The target is the UPF0250 protein HI_0028 from Pasteurellaceae. Its site comprises a helix near the N-terminus, the loop that follows, and neighbouring strands. The binder is an antibody Fv with a heavy chain (HC) and a light chain (LC).

Target: MTIENDYAKLKELMEFPAKMTFKVAGINREGLAQDLIQVVQKYIKGDYIPKEKRSSKGTYNSVSIDIIAENFDQVETLYKELAKVEGVKMVI

Starting binder: VH: QVQLVQSGAEVKKPGASVKVSCKASGYTFTGHKMHWVRQAPGQGLEWMGRIDSESGGTKYAPRLQDRVTMTRDTSTSTVYMELSSLRSEDTAVYYCARITNLDSAYWGQGTTVTVSS VL: DVVMTQSPLSLPVTLGQPASISCKSSQSLYFFQLGQLLNWFQQRPGQSPRRLIYEGTNRVSGVPDRFSGSGSGTDFTLKISRVEAEDVGVYYCMQRVEPPSTFGQGTRLEIK

Co-folded model of the target and the binder:
């Protein structure tokens, strides 16, 4: 299943406003969650409490952020901008 | 408060067309999709299609694709559903509906269309 | 098209007793980021439908807590813990994972 096909279908199926969760996998580094929240807040203001999960050896971190999106431009922008944060390996 | 107000009842002959309106208020009209659903007397609900109010882009149920046209007027926050080549089986109540991936879904009051010779 | 099968189609219930309605789909209703794209609607006599449950399990704000949704994938259930007179109507499940969106046949709930 290709990423492009999934995002095209996501755009077709979303009806706004919509609740969704961004899951961000990255290197376990100081400030990762805060940096991710700053990106989210730039585009969608809110009080965010990230859910973090570390690998058993502590090398990687998974950060989940729940948002309410008002339109697909916000969703698309967040996928792009969260991926640019230092240490991020994947945004889903 | 979100409201969807539809145009009044229609009586048509077979072969004619009908155009039903749905005026939206209480939310930002653009950026959302409007669905149309119909219900024949004593029957269940049938999805007809939807229109993206911002782009005007449409998707229609394959059974109706060659007879249905959905349009919108952003200046009046109104969507329209037109069904052509009417048959007696098109007798139904026609609803517009806004369905979200969040808590809320809103339906118009329904428009009765009767097709009889 | 995704086929939605409801059972029972007719559901007579004694006031104050529980009711349970099954909805089965011909394919999974899960879609990433959006969850289970399954809605439950109630249509009271002479009224437009209203949504009770979205994404399979989430109760719409203002819907009484005696209504609950459960299930995932292809099997979903709507339960009413204690049926009241105002619950009379027809209940529909609806999928929106694949166009055309499709409804179950409806379950008519009546007080016996």
């Amino acid at each position: 299943m290709t990423i492009e096909n999934d995002y095209a279908k996501l755009k077709e199926l979303m009806e706004f406003p919509a609740k969704m969760t961004f899951k961000v996998a990255g290197i376990n580094r100081e400030g990762l969650a805060q940096d991710l929240i700053q990106v989210v807040q730039k585009y969608i203001k809110g009080d965010y409490i990230p859910k973090e999960k570390r690998s058993s050896k502590g090398t990687y971190n998974s950060v989940s952020i729940d948002i309410i999106a008002e339109n697909f431009d916000q969703v698309e922008t967040l996928y792009k901008e969260l991926a640019k944060v230092e240490g991020v390996k994947m945004v889903i | 408060q979100v409201q969807l107000v539809q145009s009044g009842a229609e009586v048509k002959k077979p072969g004619a067309s009908v155009k039903v309106s749905c005026k939206a208020s209480g939310y930002t009209f653009t950026g959302h999709k409007m669905h149309w659903v119909r219900q024949a007397p004593g029957q269940g609900l049938e999805w007809m299609g939807r229109i993206d109010s911002e782009s005007g882009g449409t998707k229609y149920a394959p059974r109706l694709q060659d007879r249905v046209t959905m349009t919108r007027d952003t200046s009046t926050s109104t969507v329209y559903m037109e069904l052509s080549s009417l048959r007696s089986e098109d007798t139904a109540v026609y609803y517009c509906a806004r369905i979200t991936n969040l808590d809320s879904a809103y339906w118009g009051q329904g428009t009765t269309v009767t097709v009889s010779s | 098209d995704v086929v939605m099968t409801q059972s029972p189609l007719s559901l007579p219930v004694t006031l104050g007793q529980p009711a349970s309605i099954s909805c089965k789909s011909s394919q999974s209703l899960y879609f990433f980021q959006l969850g289970q794209l399954l809605n439950w609607f109630q249509q009271r006599p002479g009224q437009s439908p209203r949504r009770l449950i979205y994404e399979g399990t989430n109760r719409v704000s203002g819907v009484p807590d005696r209504f609950s949704g459960s299930g995932s994938g292809t099997d979903f259930t709507l339960k009413i813990s204690r049926v009241e007179a105002e619950d009379v109507g027809v209940y529909y499940c609806m999928q929106r994972v694949e166009p055309p969106s499709t409804f179950g046949q409806g379950t008519r709930l009546e007080i016996k």

Numbering is sequential along each chain, and residues without HC or LC belong to the target. Every structure here is a computed model, and every outcome a prediction rather than a measurement. Each mutant is compared with the parent sequence, the best design so far, and only improvements are carried forward.

## HC 100 and LC 34

HC T100 grazes E15, F16 and P17, while LC L34 rests against L10, L13 and M14. Does HC T100->D with LC L34->K improve on the parent sequence?

No, it is a predicted step backward. The mutant has no reliable modelled pose, so contacts cannot explain why, though charges near hydrophobic surfaces may be costly.

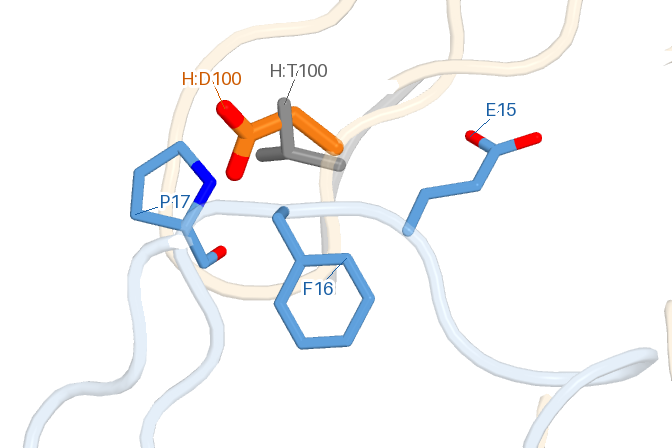
HC T100->D, with the old side chain gray, the new one orange, and target E15, F16 and P17 blue. These views use one predicted model apiece and draw its polar contacts as dashes; only those that persist from model to model count as bonds in the text.

## LC 98

LC E98 forms a salt bridge with K9. How does LC E98->D affect the bound state?

Its predicted stability is essentially unaltered. The shorter acid still reaches K9, which probably suffices, and LC V97 adds a backbone hydrogen bond to that lysine.

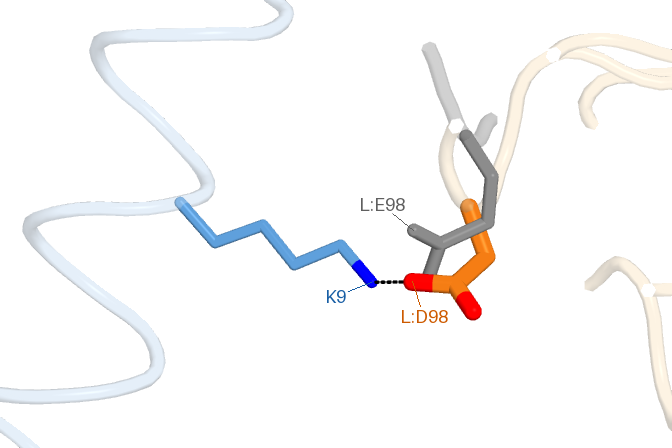
LC E98->D beside target K9.

## Threonine at HC 33

HC K33 hydrogen-bonds to the M14 backbone and leans on E15. Say we make HC K33->T: gain, loss or no real change?

No real change is predicted. Threonine keeps the E15 contact without the hydrogen bond, suggesting that bond contributes little.

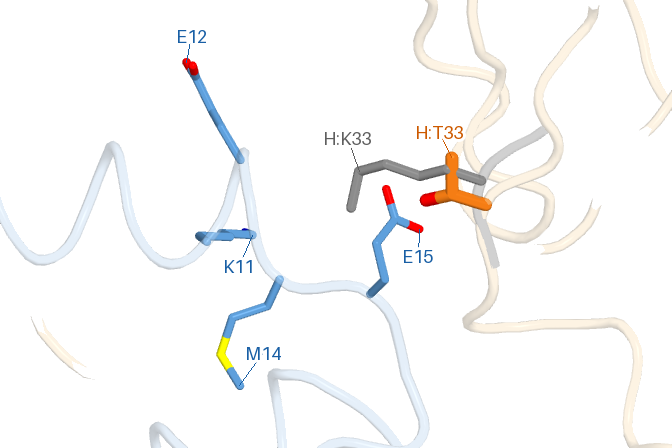
HC K33->T near target M14 and E15.

## Phenylalanine at HC 33

HC K33->F replaces the same lysine, beside M14 and E15, with a ring. Is that positive, negative or null for affinity?

Most likely null, by prediction. Phenylalanine also lies against E15, so the position seems tolerant of size.

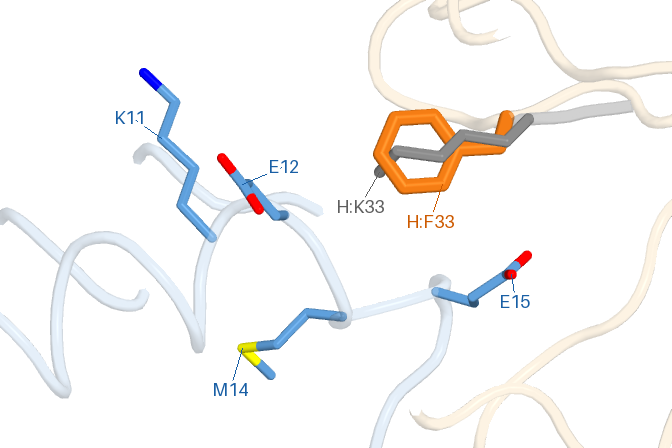
HC K33->F near target M14 and E15.

## LC 37

LC L37 only brushes L13. True or false: the LC L37->I mutant and the parent sequence bind about equally?

True, as modelled. Isoleucine brushes L13 too, and moving a branch at so marginal a contact probably matters little.

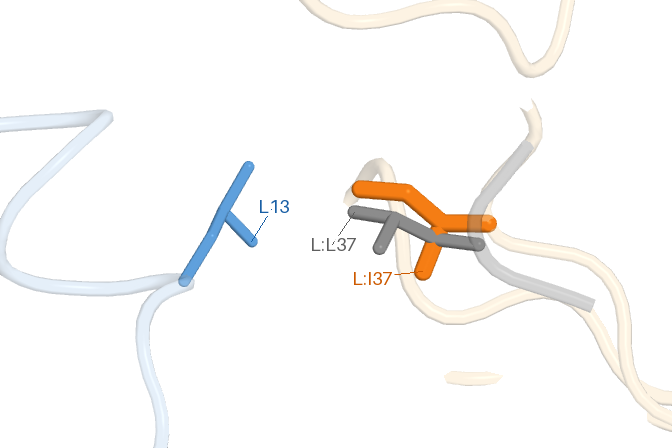
LC L37->I beside target L13.

## LC 31 and LC 96

LC F31 covers K9, L10 and L13. LC R96 bonds to the L13 backbone and pairs with E15. Is LC F31->I with LC R96->L an improvement?

No, predicted binding is on par. Isoleucine keeps K9 and L13 but loses L10, and leucine gives up both polar links. Either these contacts are dispensable or the edits offset each other.

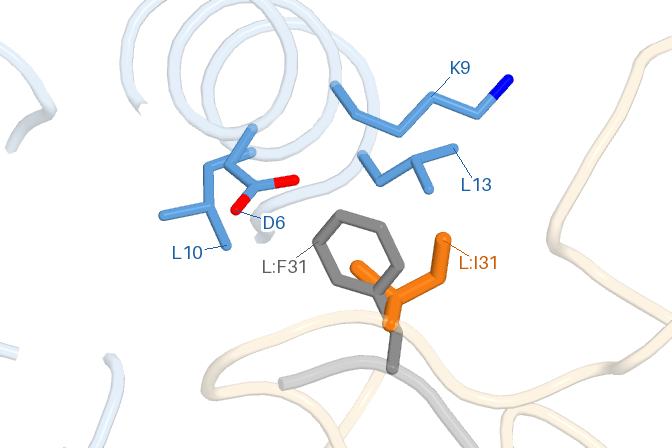
LC F31->I near target K9, L10 and L13.

## HC 50 and HC 99

HC R50 makes a salt bridge with E12, and HC I99 skims E15. What do HC R50->K and HC I99->L do to the bound state?

They greatly stabilise it in the prediction, and this mutant becomes the parent sequence. Lysine keeps the bridge and adds a hydrogen bond to the E12 backbone, while leucine still only skims E15. LC Q33 rearranges to contact L10 and pair backbones with T21. The loops may sit better, but neither edit can take the credit alone.

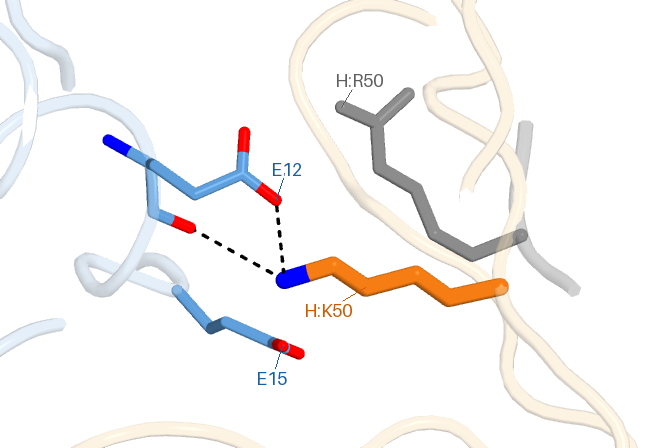
HC R50->K near target E12 and E15.

## Tyrosine at HC 33

HC K33 still contacts M14 and E15. Suppose we introduce HC K33->Y: does binding gain, lose or hold?

It is predicted to hold about level. Tyrosine retains the E15 contact, and the E12 salt bridge passes from HC K50 to HC K59, perhaps an even trade.

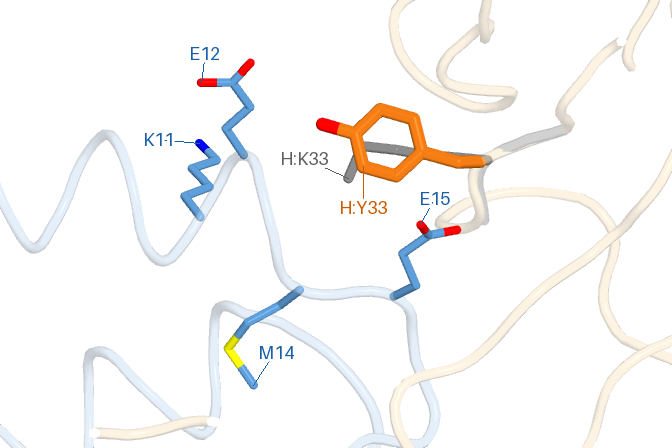
HC K33->Y near target E12, M14 and E15.

## HC 32 and HC 102

HC H32 touches F16 and bonds to its backbone. HC L102 pairs backbones with P17 and nestles against P17, A18 and I68. How would you rate HC H32->Y with HC L102->E for affinity?

Most likely negative, the prediction says. Tyrosine contacts F16 and P17 without the hydrogen bond, and glutamate turns to K19. Abandoning a hydrophobic patch plausibly hurts, though either edit could be responsible.

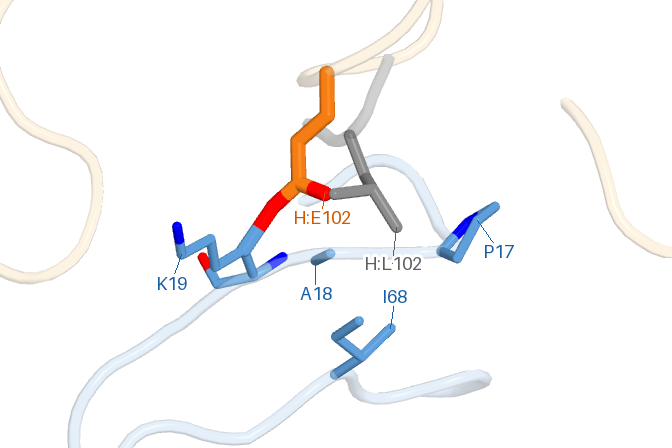
HC L102->E among target P17, A18, K19 and I68.

## HC 35 and HC 101

HC H35 hydrogen-bonds to E15. HC N101 bonds to the backbones of E15, P17 and K19 and touches A18. True or false: HC H35->F with HC N101->V leaves binding about equal?

False; predicted binding is far worse. Phenylalanine finds no lasting contact, and valine keeps only A18. Together these nonpolar residues appear to dismantle the hydrogen-bond network around the target loop.

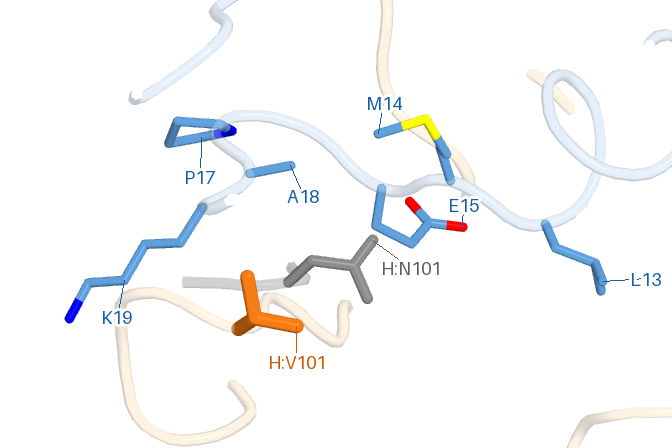
HC N101->V near target E15, P17, A18 and K19.

## HC 98 and LC 31

HC R98 bonds to the F16 backbone, and LC F31 spans K9, L10 and L13. Does HC R98->W with LC F31->I beat the parent sequence?

No, it is a large predicted step backward. Tryptophan keeps the bond and reaches P17, but HC H32 loses its packing against F16, and isoleucine holds only L13. Crowding at the loop, thinner helix coverage or both could be at fault.

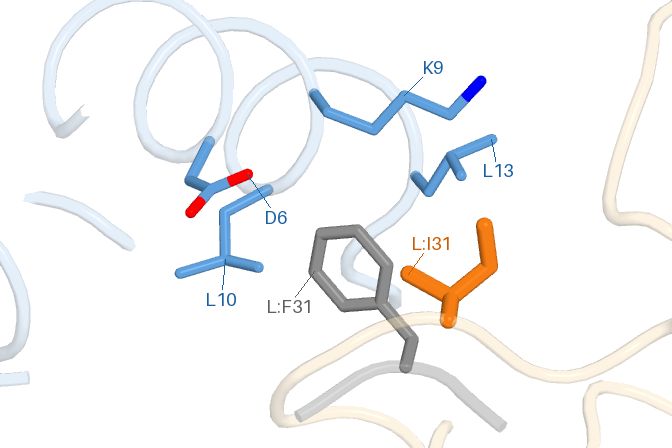
LC F31->I beside target K9, L10 and L13.

## LC 31

LC F31->L alone replaces the ring lying over K9, L10 and L13. How does the bound state respond?

It is strongly destabilised in the model. Leucine reaches the same residues, so its own contacts do not explain the drop. Elsewhere, LC L34 loses L13 and LC Q33 loses its backbone pairing with T21, suggesting that the ring helps position its whole loop.

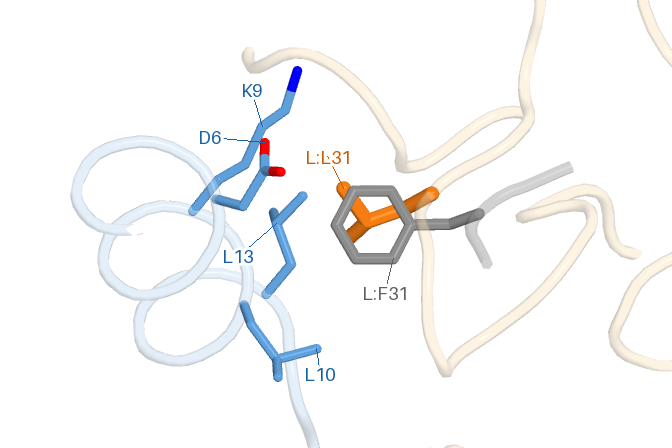
LC F31->L beside target K9, L10 and L13.

## LC 97

LC V97 lightly touches K9 and L13. Say we build in LC V97->P: gain, loss or no real change?

A predicted loss. Proline makes the same faint contacts, but HC N101 and HC L102 lose their backbone bonds to P17. Proline's rigidity may alter the fit, though the contacts leave the cause uncertain.

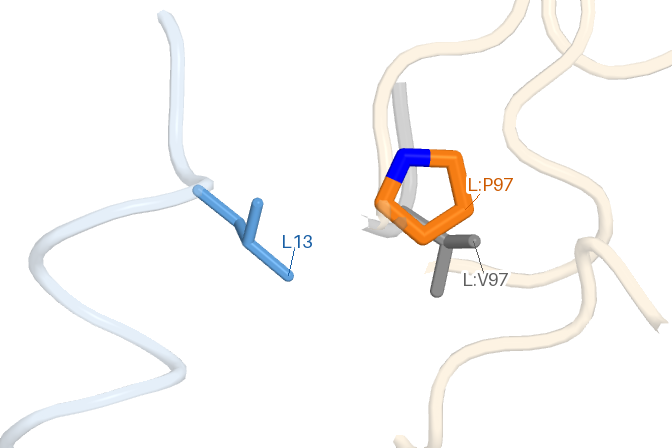
LC V97->P beside target L13.

## Phenylalanine at HC 33 again

With HC K50 and HC L99 present, HC K33->F again replaces the lysine touching M14 and E15. Positive, negative or null for affinity?

The prediction is most likely null. The ring contacts E15, and HC K59 takes over the E12 bridge. The same P17 backbone bonds vanish here without evident cost, so they seem dispensable.

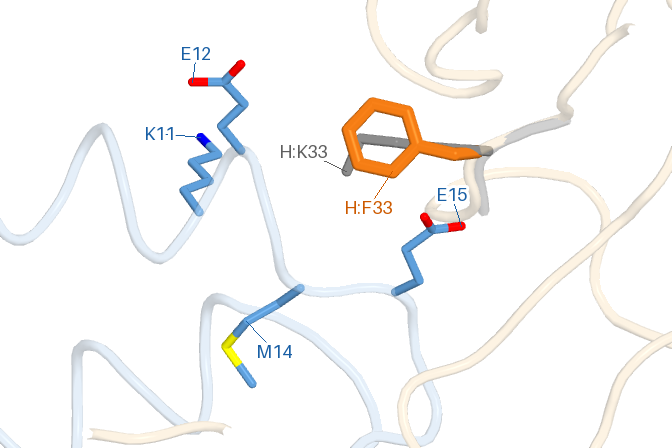
HC K33->F near target E12, M14 and E15.

## LC 96

LC R96 forms a salt bridge with E15. True or false: the LC R96->S mutant binds about as well as the parent sequence?

False; it is predicted to bind better, and the edit is kept. Serine merely grazes L13, and the bridge and the P17 backbone bonds disappear, so contacts do not explain the gain. Perhaps burying a bulky arginine costs more than its bridge repays. Similar relief could have masked a cost of LC F31->I when it accompanied LC R96->L.

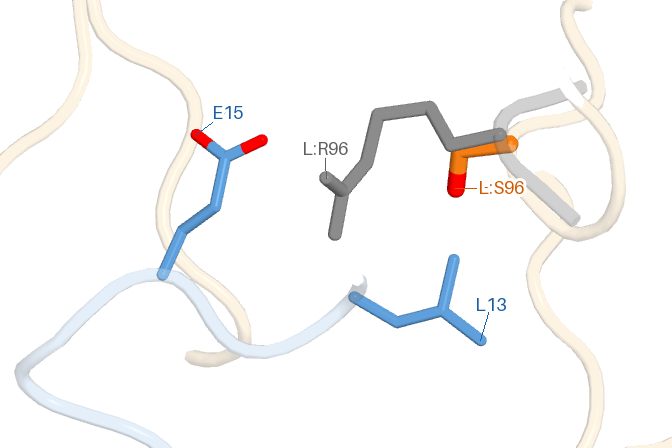
LC R96->S near target L13 and E15.

## LC 32

LC F32 now sits against I92. Is LC F32->I an improvement over the parent sequence?

Yes, a predicted improvement, and it is carried forward. Isoleucine keeps I92 and adds K23. Its compact, branched shape probably fits these strand residues better than a flat ring.

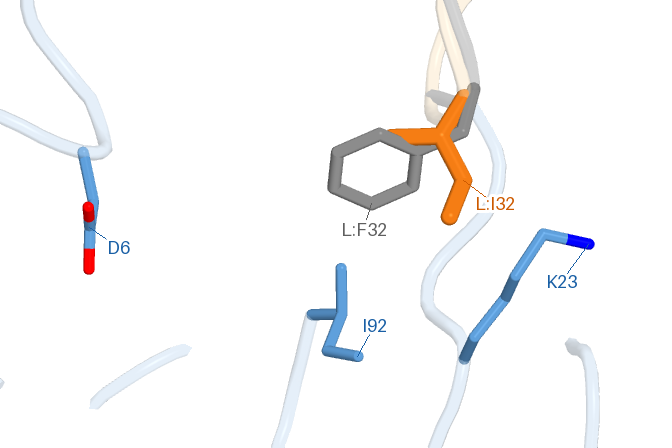
LC F32->I near target D6, K23 and I92.

## HC 50 and LC 101

HC K50 engages both the charge and the backbone of E12, while LC S101 has no persistent target contact. What impact does HC K50->R with LC S101->D have on the bound state?

Its predicted stability is about unaltered, so neither edit is kept. Arginine scarcely reaches E12, and aspartate makes no lasting contact. This hints that HC L99 mattered in the earlier gain, although no mutant isolates it.

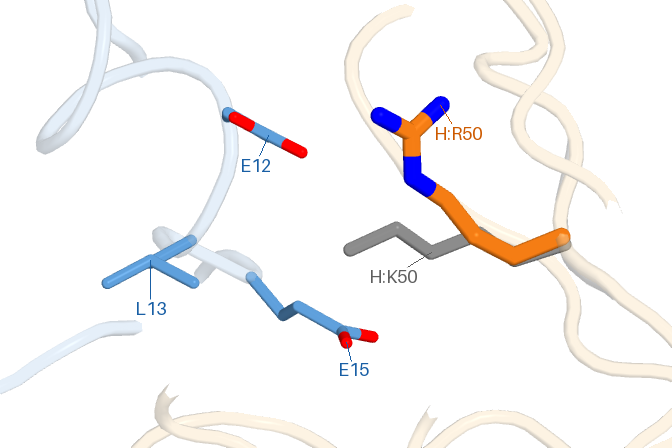
HC K50->R near target E12, L13 and E15.

## What the predictions favor

The best design carries HC R50->K, HC I99->L, LC R96->S and LC F32->I. Its interface is modelled with confidence, and it is predicted to bind far better than the start.

Final binder: VH: QVQLVQSGAEVKKPGASVKVSCKASGYTFTGHKMHWVRQAPGQGLEWMGKIDSESGGTKYAPRLQDRVTMTRDTSTSTVYMELSSLRSEDTAVYYCARLTNLDSAYWGQGTTVTVSS VL: DVVMTQSPLSLPVTLGQPASISCKSSQSLYFIQLGQLLNWFQQRPGQSPRRLIYEGTNRVSGVPDRFSGSGSGTDFTLKISRVEAEDVGVYYCMQSVEPPSTFGQGTRLEIK

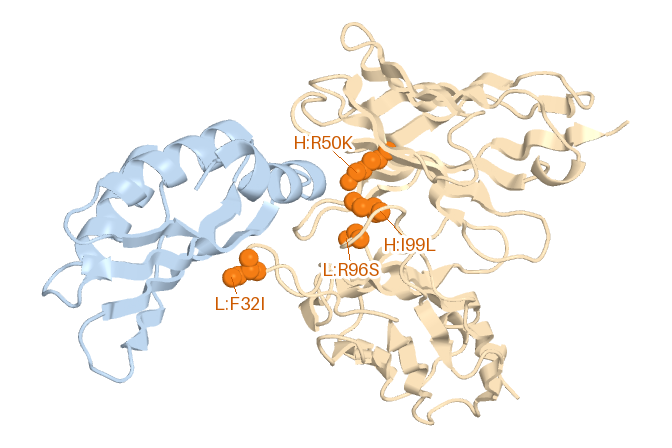
The final complex, with the target pale blue, the binder pale orange, and side chains that differ from the start as orange spheres.

So what does this target want? Along the helix, the predictions favor hydrophobic cover from aromatic LC F31 and aliphatic LC L34, with either acid at LC 98 facing K9. At the strands, they favor branched LC I32 against K23 and I92, beside LC Q33 pairing with the T21 backbone.

Around the target loop, they favor hydrogen bonding from HC H35, HC R98 and HC N101, nonpolar HC L102 against P17 and I68, and a small serine over arginine at LC 96. HC K50 and HC L99 are favored as a pair, while HC 33 accepts varied side chains.

They disfavor leucine at LC 31 and proline at LC 97. On the less certain evidence of paired edits, they also discourage charges at LC 34, HC 100 and HC 102, bulkier rings at HC 32 and HC 98, and nonpolar replacements for HC H35 and HC N101.